# Nanobody against a DUF4262 domain-containing protein: mutation notes

## The starting design and how it sits

The target is a DUF4262 domain-containing protein, and the binder is a single-domain antibody (nanobody) of 125 residues. Both are numbered sequentially along the chains shown here, not by an antibody scheme.

Target sequence: MLQILDVWGEGRIVQRMNGEDLITGFNDAYNLNKAGQLISNGPFAGGHIPNLIVVWEYDAPDFPLDDHAVPHVTLMGAPITRHVAEEMCRVVARHGKIYLYDPNETDRRMFEAVAIDQGMQLLGRFHPAELDPPFNEITLLAAYVYRAPTSPLPRPKTEH

Starting binder sequence: QVQLQESGGGLVQAGGSLRLSCAASGRTDRLFSMGWFRQAPGKEREFVATIILKTGRTYYTDSVKGRFTISRDNAKNTVYLQMNSLKPDDTAVYYCAAIGLISSISDPTIGYYYWGQGTQVTVSS

Predicted structure:
């Protein structure tokens, strides 16, 4: 069962630093990336990305998932376009969470505006060690965590 | 499973037009998107265009915007690539591609994607 989607992921959640999975028992963690993308860093550089969900291009990919299908969505240090932010908010499950690790500030503010417009709530900025497993095992510096609403609410598309 | 059959390739003069077709067969009810890639001699395969089958949203690589149009015929499970104002640089093998909708329930079918065999497009000056 798909539990975690790592947007632009290369296997950090699935693999441990020493060749073991980072998340023992989380076989349902998946990486969204483009076809042919290889692991770019670390001891597995050049290897195939595990649990790959393919998109064909980066600028405005629609994720091949149903609305509200994924309890946990992560993005770790990669740039965030507006369309990707919208897709992350679309696919995150009701009451689910989005975790932005070490985002640049411009992208974080844009993402937050999109997320709030979609009815999400910023829970806060955390050191990863404060989070529940497995999200506490990510060795980045900060995570911004957003929670999706439990039910659909009407909301204005735009103010103009 | 899904099979993809391309057609419509050929030789055309610069400034001319071609229409590529890709017919999908098999378990097409689970398809999420279809699209086109191309590979010119000595170059890596590159994205050209995609269409999201449920919504009809389209995406194009910059070099073809305004010249190429991707479309879908729902009744035939077929997508088309209308290529106008063709340039010699458009010469390539064009591949149809498809991505299946990911199910989280019981089947490890994550990463379902399919390629056609390719059709040659040659644009002469």
């Amino acid at each position: 069962m798909l539990q975690i989607l790592d947007v632009w992921g290369e296997g950090r959640i699935v693999q441990r630093m020493n060749g073991e999975d980072l998340i023992t028992g989380f076989n349902d963690a998946y990486n969204l990336n483009k076809a042919g993308q290889l692991i770019s860093n670390g001891p597995f550089a050049g290897g195939h990305i595990p649990n790959l969900i393919v998109v064909w291009e980066y600028d405005a990919p629609d994720f091949p998932l149903d609305d509200h299908a994924v309890p946990h969505v992560t993005l770790m240090g990669a740039p965030i376009t507006r369309h990707v932010a919208e897709e992350m908010c679309r696919v995150v499950a009701r009451h689910g969470k989005i975790y932005l690790y070490d985002p640049n500030e411009t992208d974080r503010r844009m993402f937050e505006a999109v997320a709030i417009d979609q009815g999400m709530q910023l829970l806060g900025r955390f050191h990863p060690a404060e989070l529940d497993p497995p999200f506490n095992e990510i060795t980045l510096l900060a995570a911004y965590v957003y929670r999706a609403p439990t039910s659909p609410l009407p909301r204005p598309k735009t103010e103009h | 499973q899904v099979q993809l059959q391309e057609s419509g390739g050929g030789l055309v003069q610069a400034g001319g037009s071609l229409r590529l077709s890709c017919a999908a067969s098999g378990r097409t009810d689970r398809l999420f998107s279809m699209g086109w890639f191309r590979q010119a001699p000595g170059k890596e395969r590159e994205f050209v265009a995609t269409i999201i089958l449920k919504t009809g949203r389209t995406y194009y690589t910059d070099s073809v915007k305004g010249r190429f149009t991707i479309s879908r015929d729902n009744a035939k499970n077929t997508v088309y690539l209308q290529m106008n104002s063709l340039k010699p640089d458009d010469t390539a093998v064009y591949y149809c591609a498809a991505i299946g909708l990911i199910s989280s329930i019981s089947d490890p079918t994550i990463g379902y994607y399919y390629w056609g065999q390719g059709t040659q497009v040659t644009v002469s000056s």

Structures and outcomes on this page are all computed, and experiments could show different effects on binding.

The starting nanobody sits over a target loop running from Trp56 to Leu65 and reaches the neighbouring strand residues Tyr30 and Ile53. In CDR1, binder Phe32 lies against target Asp62, Phe63 and Pro64. In CDR2, binder Arg57 forms a salt bridge with target Asp62 and a hydrogen bond to target His83, while binder Tyr59 hydrogen-bonds to Asp62 and to the backbone of Ala60. CDR3 supplies most of the nonpolar contact: binder Ile99, Leu101, Ile102 and Ile110 cover target residues including Ile53, Trp56, Pro64 and Leu65. Framework residues Phe37 and Phe47 also rest on Trp56.

Each round below starts from the parent sequence, meaning the best design so far.

## Round 1: Leu101Lys

Binder Leu101 is in CDR3, where its nonpolar side chain lies against target Pro64 and Leu65. The mutation puts a long, positively charged side chain there.

Assuming the binder acquires Leu101Lys, the complex with the target is predicted to be far less stable. The model places the variant without confidence, so no new contacts can be read. A likely reason is that a charged group is a poor partner for two nonpolar residues. The parent sequence stays as it was.

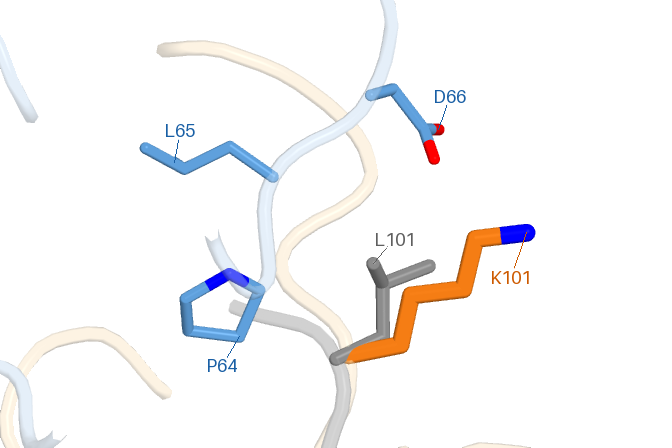
Close-up of Leu101Lys, with the old side chain in gray, the new one in orange and target residues Pro64, Leu65 and Asp66 in blue. Here and below, any dashes link polar atoms that lie close in one sampled model; the text goes by what most predictions agree on, which may be fewer bonds.

## Round 2: Leu101Pro, Gly111Asn and Tyr113Ala

All three positions are in CDR3. Binder Leu101 covers target Pro64 and Leu65, Gly111 only grazes Leu52 and Ile53, and Tyr113 rests on Val54.

Due to Leu101Pro, Gly111Asn and Tyr113Ala together, the interaction is strongly undermined, according to the prediction. The new contacts remain unresolved. Tyr113Ala removes a large aromatic side chain, which may cost contact, but the round cannot divide the blame among the three. The parent sequence is kept.

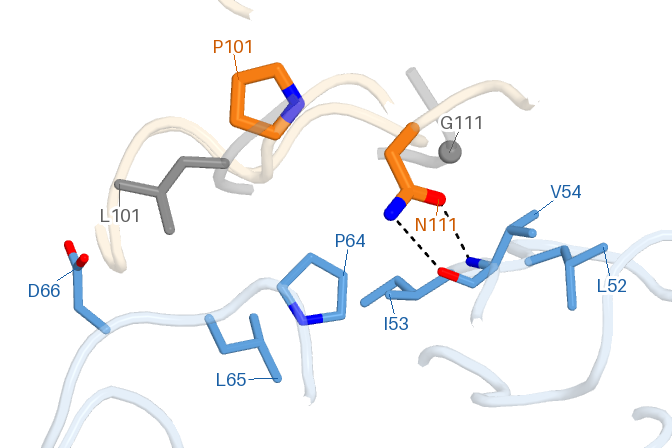
Close-up of Gly111Asn and Leu101Pro, with target residues Leu52, Ile53, Val54, Pro64, Leu65 and Asp66.

## Round 3: Gly100Gln

Binder Gly100 is in CDR3, between two residues that make firm contacts, but it has only a marginal contact of its own with target Pro64. Glutamine adds a longer, polar side chain.

Per the model, Gly100Gln probably leaves recognition of the target about as it was. Gln100 also has no more than a marginal contact with Pro64, so the mutation probably has little to gain or lose here. It is not carried forward.

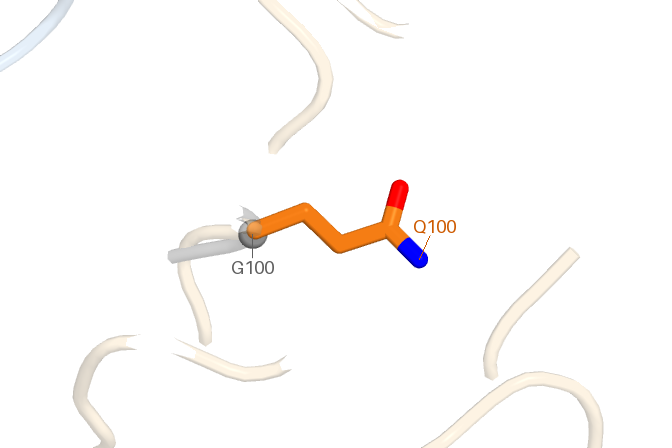
Close-up of Gly100Gln, where no target residue is close enough to be drawn.

## Round 4: Leu101Arg

This round returns to binder Leu101 and its contacts with target Pro64 and Leu65. Arginine is again long and positively charged, but has a different head group from lysine.

The interaction between the target and the Leu101Arg variant suffers in the prediction, though the drop is less severe than with Leu101Lys. The placement is again uncertain. Both results fit the idea that this nonpolar patch disfavors a positive charge. The parent sequence does not change.

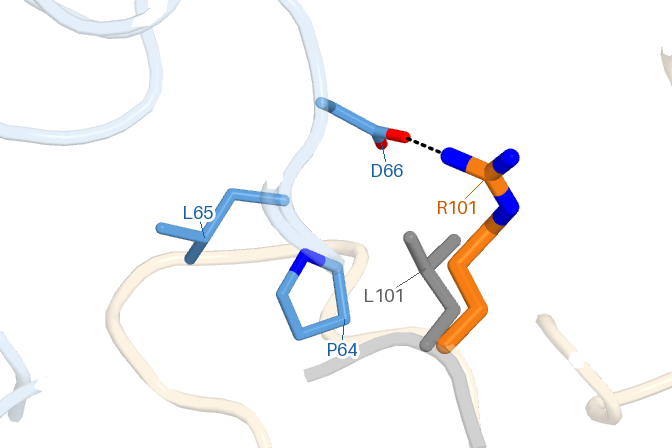
Close-up of Leu101Arg, with target residues Pro64, Leu65 and Asp66.

## Round 5: Ser33Gly, Ile52Ala and Tyr113Asp

Binder Ser33, in CDR1, sits at the margin of target Trp56. Ile52, in CDR2, lies against Asp62, and Tyr113, in CDR3, against Val54.

Binding of the binder after Ser33Gly, Ile52Ala and Tyr113Asp is predicted to be much worse than that of the parent sequence. No reliable pose shows what replaces the old contacts. The set trims two side chains and sets a negative charge near nonpolar Val54, which may explain the loss, but the individual shares are unknown. None of the three is kept.

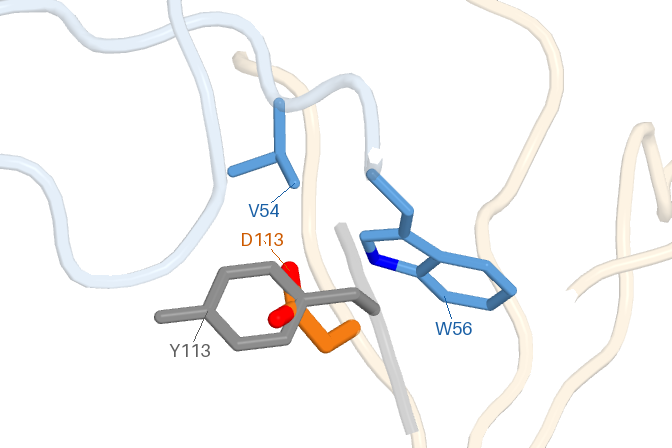
Close-up of Tyr113Asp, with target residues Val54 and Trp56.

## Round 6: Phe32Ser, Arg57Lys and Ile110Asn

Binder Phe32 covers target Asp62, Phe63 and Pro64. Arg57 holds the salt bridge with Asp62 and the hydrogen bond to His83. Ile110, in CDR3, packs against Tyr30 and Ile53.

Once Phe32Ser, Arg57Lys and Ile110Asn are made, the binder is expected to grip the target more loosely than the parent sequence does. The new interface is not confidently modelled. Lysine keeps the positive charge, whereas the other two mutations swap nonpolar side chains for polar ones, a plausible source of the loss. The round does not separate them, and the parent sequence stands.

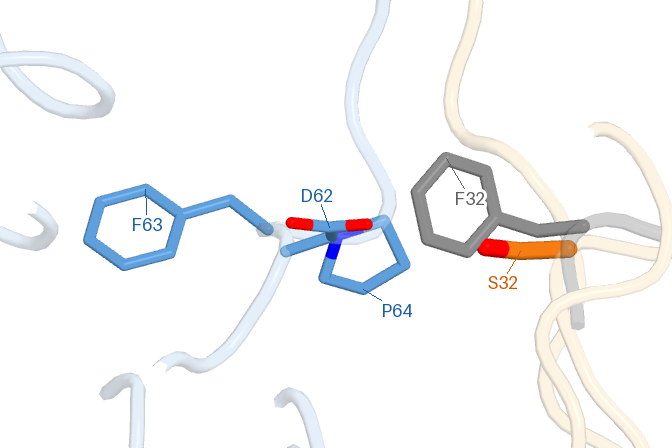
Close-up of Phe32Ser, with target residues Asp62, Phe63 and Pro64.

## Round 7: Ile52Pro, Tyr59Val and Ile99Asn

Binder Ile52 lies against target Asp62. Tyr59 packs on Ala60, hydrogen-bonds to its backbone and also hydrogen-bonds to Asp62. Ile99, in CDR3, contacts Val54, Trp56 and Pro64.

Assuming the binder acquires Ile52Pro, Tyr59Val and Ile99Asn, the complex with the target is predicted to be far less stable. The model offers no dependable contacts for the new residues. Valine's side chain cannot hydrogen-bond as tyrosine's does, and asparagine brings polarity to a nonpolar site; either could contribute. The parent sequence remains.

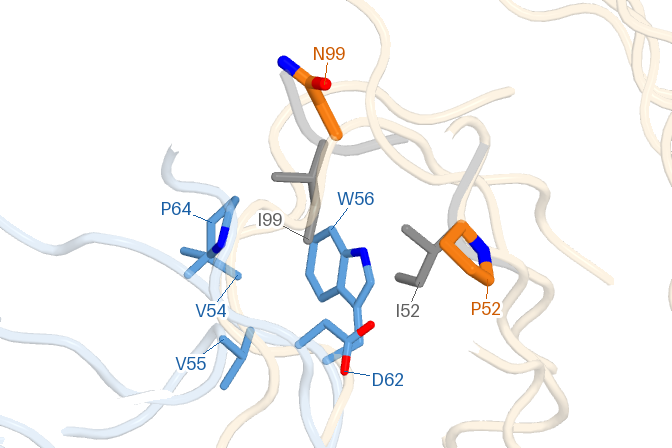
Close-up of Ile99Asn and Ile52Pro, with the variant laid onto the earlier design's pose and target residues Val54, Val55, Trp56, Asp62 and Pro64 drawn.

## Round 8: Phe32Tyr, Tyr59Leu and Ser104Thr

Binder Phe32 again faces target Asp62, Phe63 and Pro64, and Tyr59 makes its contacts with Ala60 and Asp62. Ser104, in CDR3, only skims Ala69.

Due to Phe32Tyr, Tyr59Leu and Ser104Thr, the interaction is severely undermined in the model's estimate. Where the new side chains settle is unclear. Leucine cannot replace the hydrogen bonds of the Tyr59 side chain, which may matter, although the three mutations are not tested apart. They are dropped.

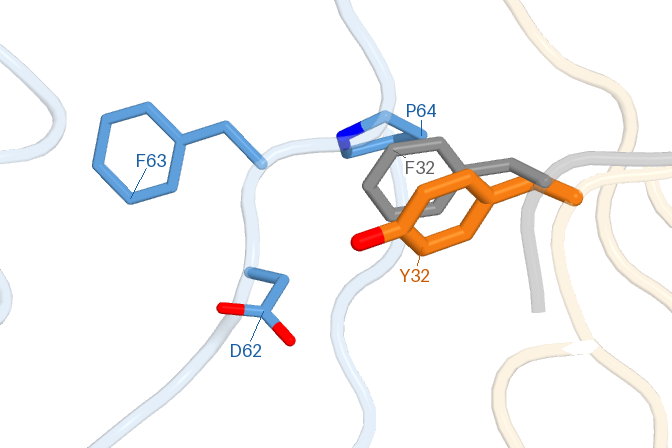
Close-up of Phe32Tyr, with target residues Asp62, Phe63 and Pro64.

## Round 9: Arg57Tyr

Binder Arg57 is in CDR2 and pairs its positive charge with target Asp62, while also hydrogen-bonding to His83. Here it changes alone, to a large aromatic residue without that charge.

Per the model, Arg57Tyr probably impairs recognition of the target, and by a large margin. No trustworthy pose shows new contacts for Tyr57. The simplest inference is that an uncharged side chain cannot restore the salt bridge with Asp62. Arg57 stays in the parent sequence.

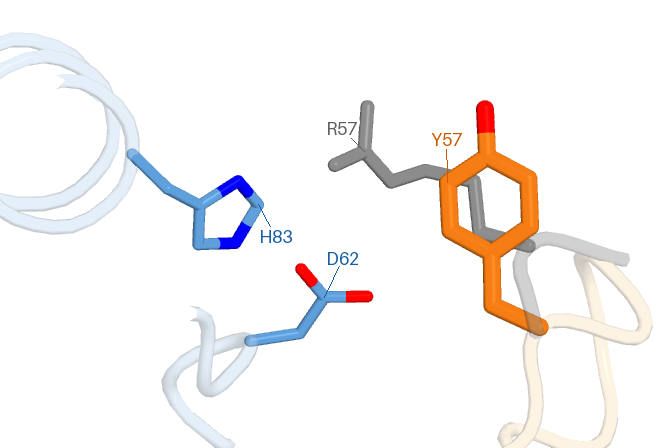
Close-up of Arg57Tyr, with target residues Asp62 and His83.

## Round 10: Phe32Pro, Gly100Lys and Ile102Val

Binder Phe32 covers target Asp62, Phe63 and Pro64, while Gly100 is only marginally near Pro64. Ile102, in CDR3, packs on Ile53 and Leu65 and shares a backbone-to-backbone hydrogen bond with Pro64.

The interaction between the target and the Phe32Pro, Gly100Lys and Ile102Val variant suffers badly, by prediction. Its contacts cannot be assigned with confidence. Losing the aromatic ring at position 32 is one possible cause, but the combination hides each mutation's share. The parent sequence continues unchanged.

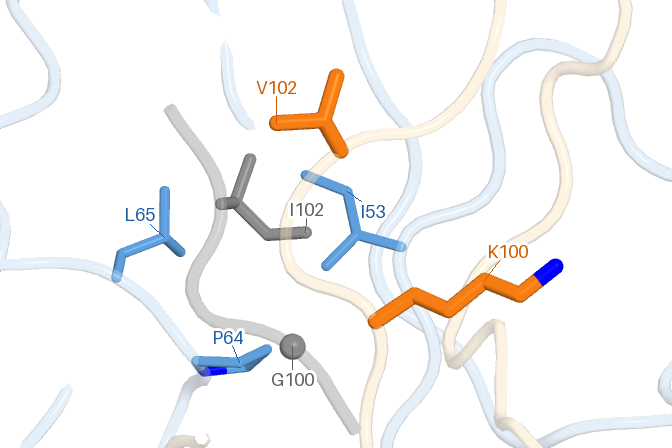
Close-up of Ile102Val and Gly100Lys, with the variant laid onto the earlier design's pose and target residues Ile53, Pro64 and Leu65 drawn.

## Round 11: Tyr113Arg

Binder Tyr113 sits late in CDR3 and rests on target Val54. Arginine replaces its aromatic ring with a flexible, positively charged chain.

Binding of the binder after Tyr113Arg is predicted to be better than that of the parent sequence. Arg113 itself has no steady contact with the target, but the whole pose shifts. Binder Arg57 gains a salt bridge with target Glu57, and binder Tyr59 gains packing on Trp56 and a hydrogen bond to Glu57. Phe37 loses its packing on Trp56, Ile52 its contact with Asp62, and Tyr59 its hydrogen bond to the backbone of Ala60. The new charge pairing may help, but the contacts do not fully explain the gain. Tyr113Arg joins the parent sequence.

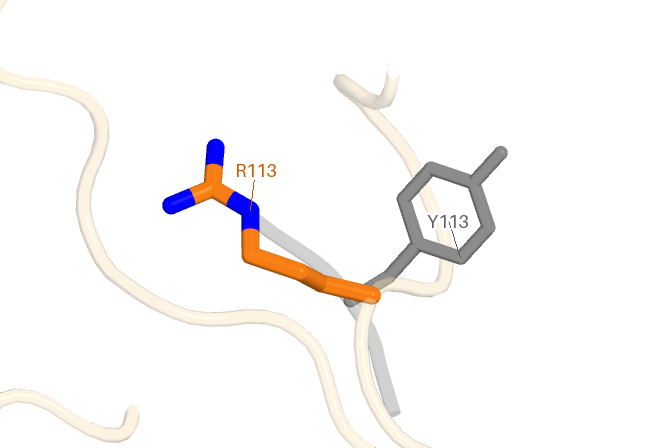
Close-up of Tyr113Arg, with the old binder laid onto the new pose and no target residue close enough to be drawn.

## Round 12: Ile105Leu

Binder Ile105, in CDR3, packs on target Gln3, Tyr30 and Val70. Leucine is equally nonpolar and similar in size, but branches differently.

Once Ile105Leu is made, the binder is expected to grip the target more tightly than the parent sequence does. Leu105 packs on Leu5, Tyr30, Leu65 and Val70, and its backbone shares a hydrogen bond with the backbone of Ala69. The likely benefit is a better match to nonpolar neighbours. Ile105Leu is carried forward with Tyr113Arg.

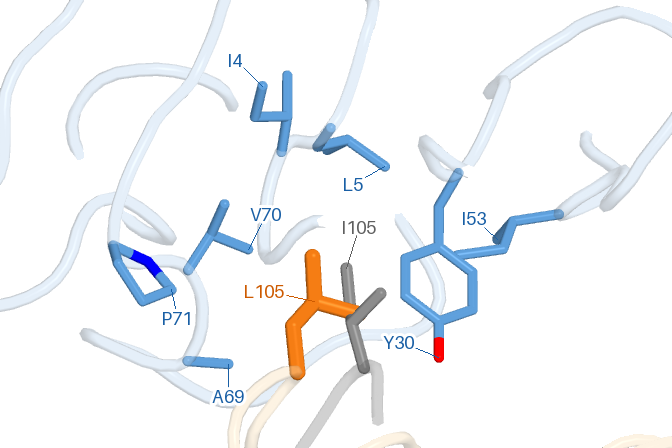
Close-up of Ile105Leu, with target residues Ile4, Leu5, Tyr30, Ile53, Ala69, Val70 and Pro71.

## Round 13: Thr50Ile, Gly100Pro and Arg113Phe

Binder Thr50, in CDR2, packs on target Trp56. Gly100 has its marginal contact with Pro64, and Arg113 comes only loosely near Val54.

Assuming the binder acquires Thr50Ile, Gly100Pro and Arg113Phe, the complex with the target is predicted to be far more stable. Ile50 keeps the packing on Trp56, Phe113 adds to it, and Pro100 still has only a marginal contact with Pro64. Elsewhere, binder Thr55 gains a hydrogen bond to Asp62, Arg57 a salt bridge with Asp62, and Tyr59 a hydrogen bond to the backbone of Ala60. Some contacts of Tyr59, Leu101 and Leu105 are lost. More nonpolar surface around Trp56 may help, but the credit belongs to the set. All three mutations enter the parent sequence.

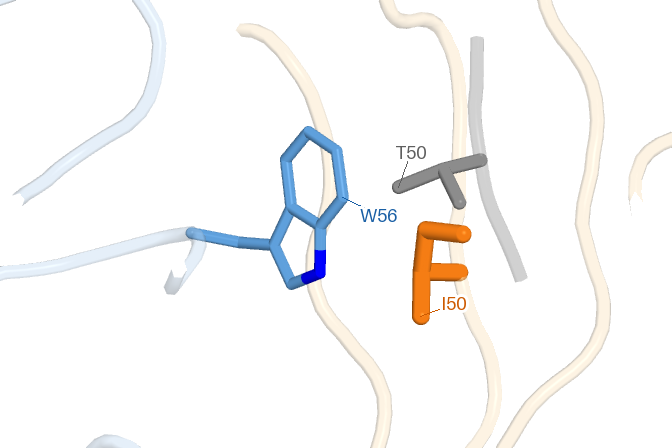
Close-up of Thr50Ile, with target residue Trp56.

## Round 14: Pro100Leu

Binder Pro100 has only its marginal contact with target Pro64. Leucine is also nonpolar, but has a longer, more flexible side chain.

Due to Pro100Leu, the interaction is expected to be heavily undermined. Leu100 touches Pro64 no more firmly than proline does. Binder Leu101 gains packing on Pro64, but Thr55 loses its hydrogen bond to Asp62, Tyr59 its bond to the backbone of Asp62, and the Leu105 backbone its bond to Gln3. These distant losses fit the result, though the contacts at position 100 do not explain it. Pro100 stays.

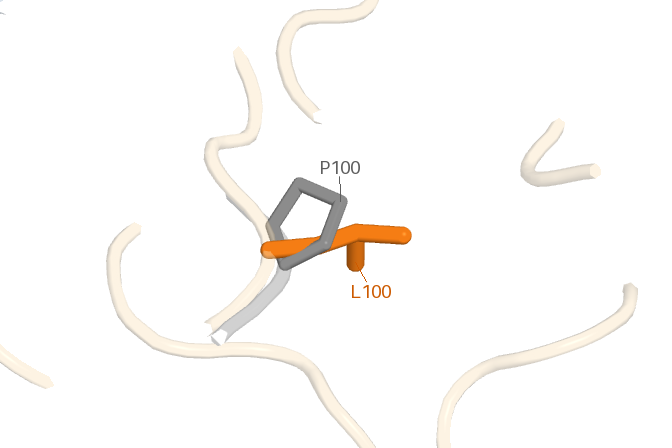
Close-up of Pro100Leu, where no target residue is close enough to be drawn.

## Round 15: Thr55Arg, Ile102Gly and Ser103Tyr

Binder Thr55, in CDR2, hydrogen-bonds to target Asp62. Ile102 packs on Ile53, Pro64 and Leu65, and its backbone pairs with those of Pro64 and Asp66. Ser103 is only marginally near Asp66 and Ala69.

Per the model, Thr55Arg, Ile102Gly and Ser103Tyr together probably impair recognition of the target, and severely. Arg55 does form a salt bridge with Asp62, but it also lies near the like charge of target Arg90. Gly102 keeps only the backbone bond with Pro64, Tyr103 has just a marginal contact with Ala69, and the Leu105 backbone loses its bond to Gln3. The missing nonpolar side chain at 102 is a plausible contributor, not a proven one. The parent sequence is retained.

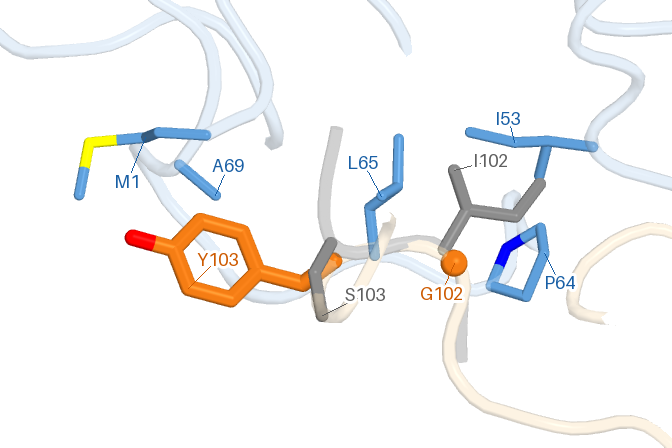
Close-up of Ile102Gly and Ser103Tyr, with the old binder laid onto the new pose and target residues Met1, Ile53, Pro64, Leu65 and Ala69 drawn.

## The best design

The best design is the one from round 13. It differs from the start by Thr50Ile, Gly100Pro, Ile105Leu and Tyr113Phe, the last reached by way of arginine. Its binding is predicted to be far better than that of the starting design.

Final binder sequence: QVQLQESGGGLVQAGGSLRLSCAASGRTDRLFSMGWFRQAPGKEREFVAIIILKTGRTYYTDSVKGRFTISRDNAKNTVYLQMNSLKPDDTAVYYCAAIPLISSLSDPTIGYFYWGQGTQVTVSS

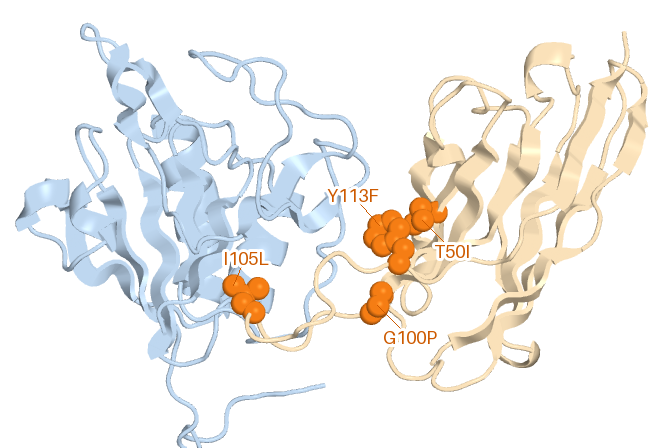
The whole final complex, with the target in pale blue, the binder in pale orange and the side chains that differ from the start as orange spheres.

## What this target wants from a binder

The predictions favor a positive charge at binder position 57, facing target Asp62. Arg57Tyr, tested alone, is costly; lysine appears only within a losing group, so its own effect is open.

At position 101, they favor nonpolar leucine beside target Pro64 and Leu65. Lysine and arginine each lose there on their own, so positive charge is best avoided. At position 105, leucine is preferred to isoleucine near Tyr30 and Val70.

Around target Trp56, the best design uses nonpolar Ile50 and Phe113 alongside Phe37, Phe47 and Tyr59. The value of Ile50 and Phe113 is less certain, because they arrive together with Pro100. Arginine at 113 also improves on tyrosine, so nonpolar character is not the only route to a gain there.

Position 100 depends on its setting: glutamine is neutral in place of the starting glycine, while leucine is much worse than proline in the best design. Light contact with the target does not make a position free to change.

Phe32, Ile52, Tyr59, Ile99, Ile102 and Ile110 are sensible residues to keep, since every group that alters them loses. That evidence is shared among mutations, so no single one is proven essential. Nor does a new salt bridge guarantee a gain, as the group containing Thr55Arg shows.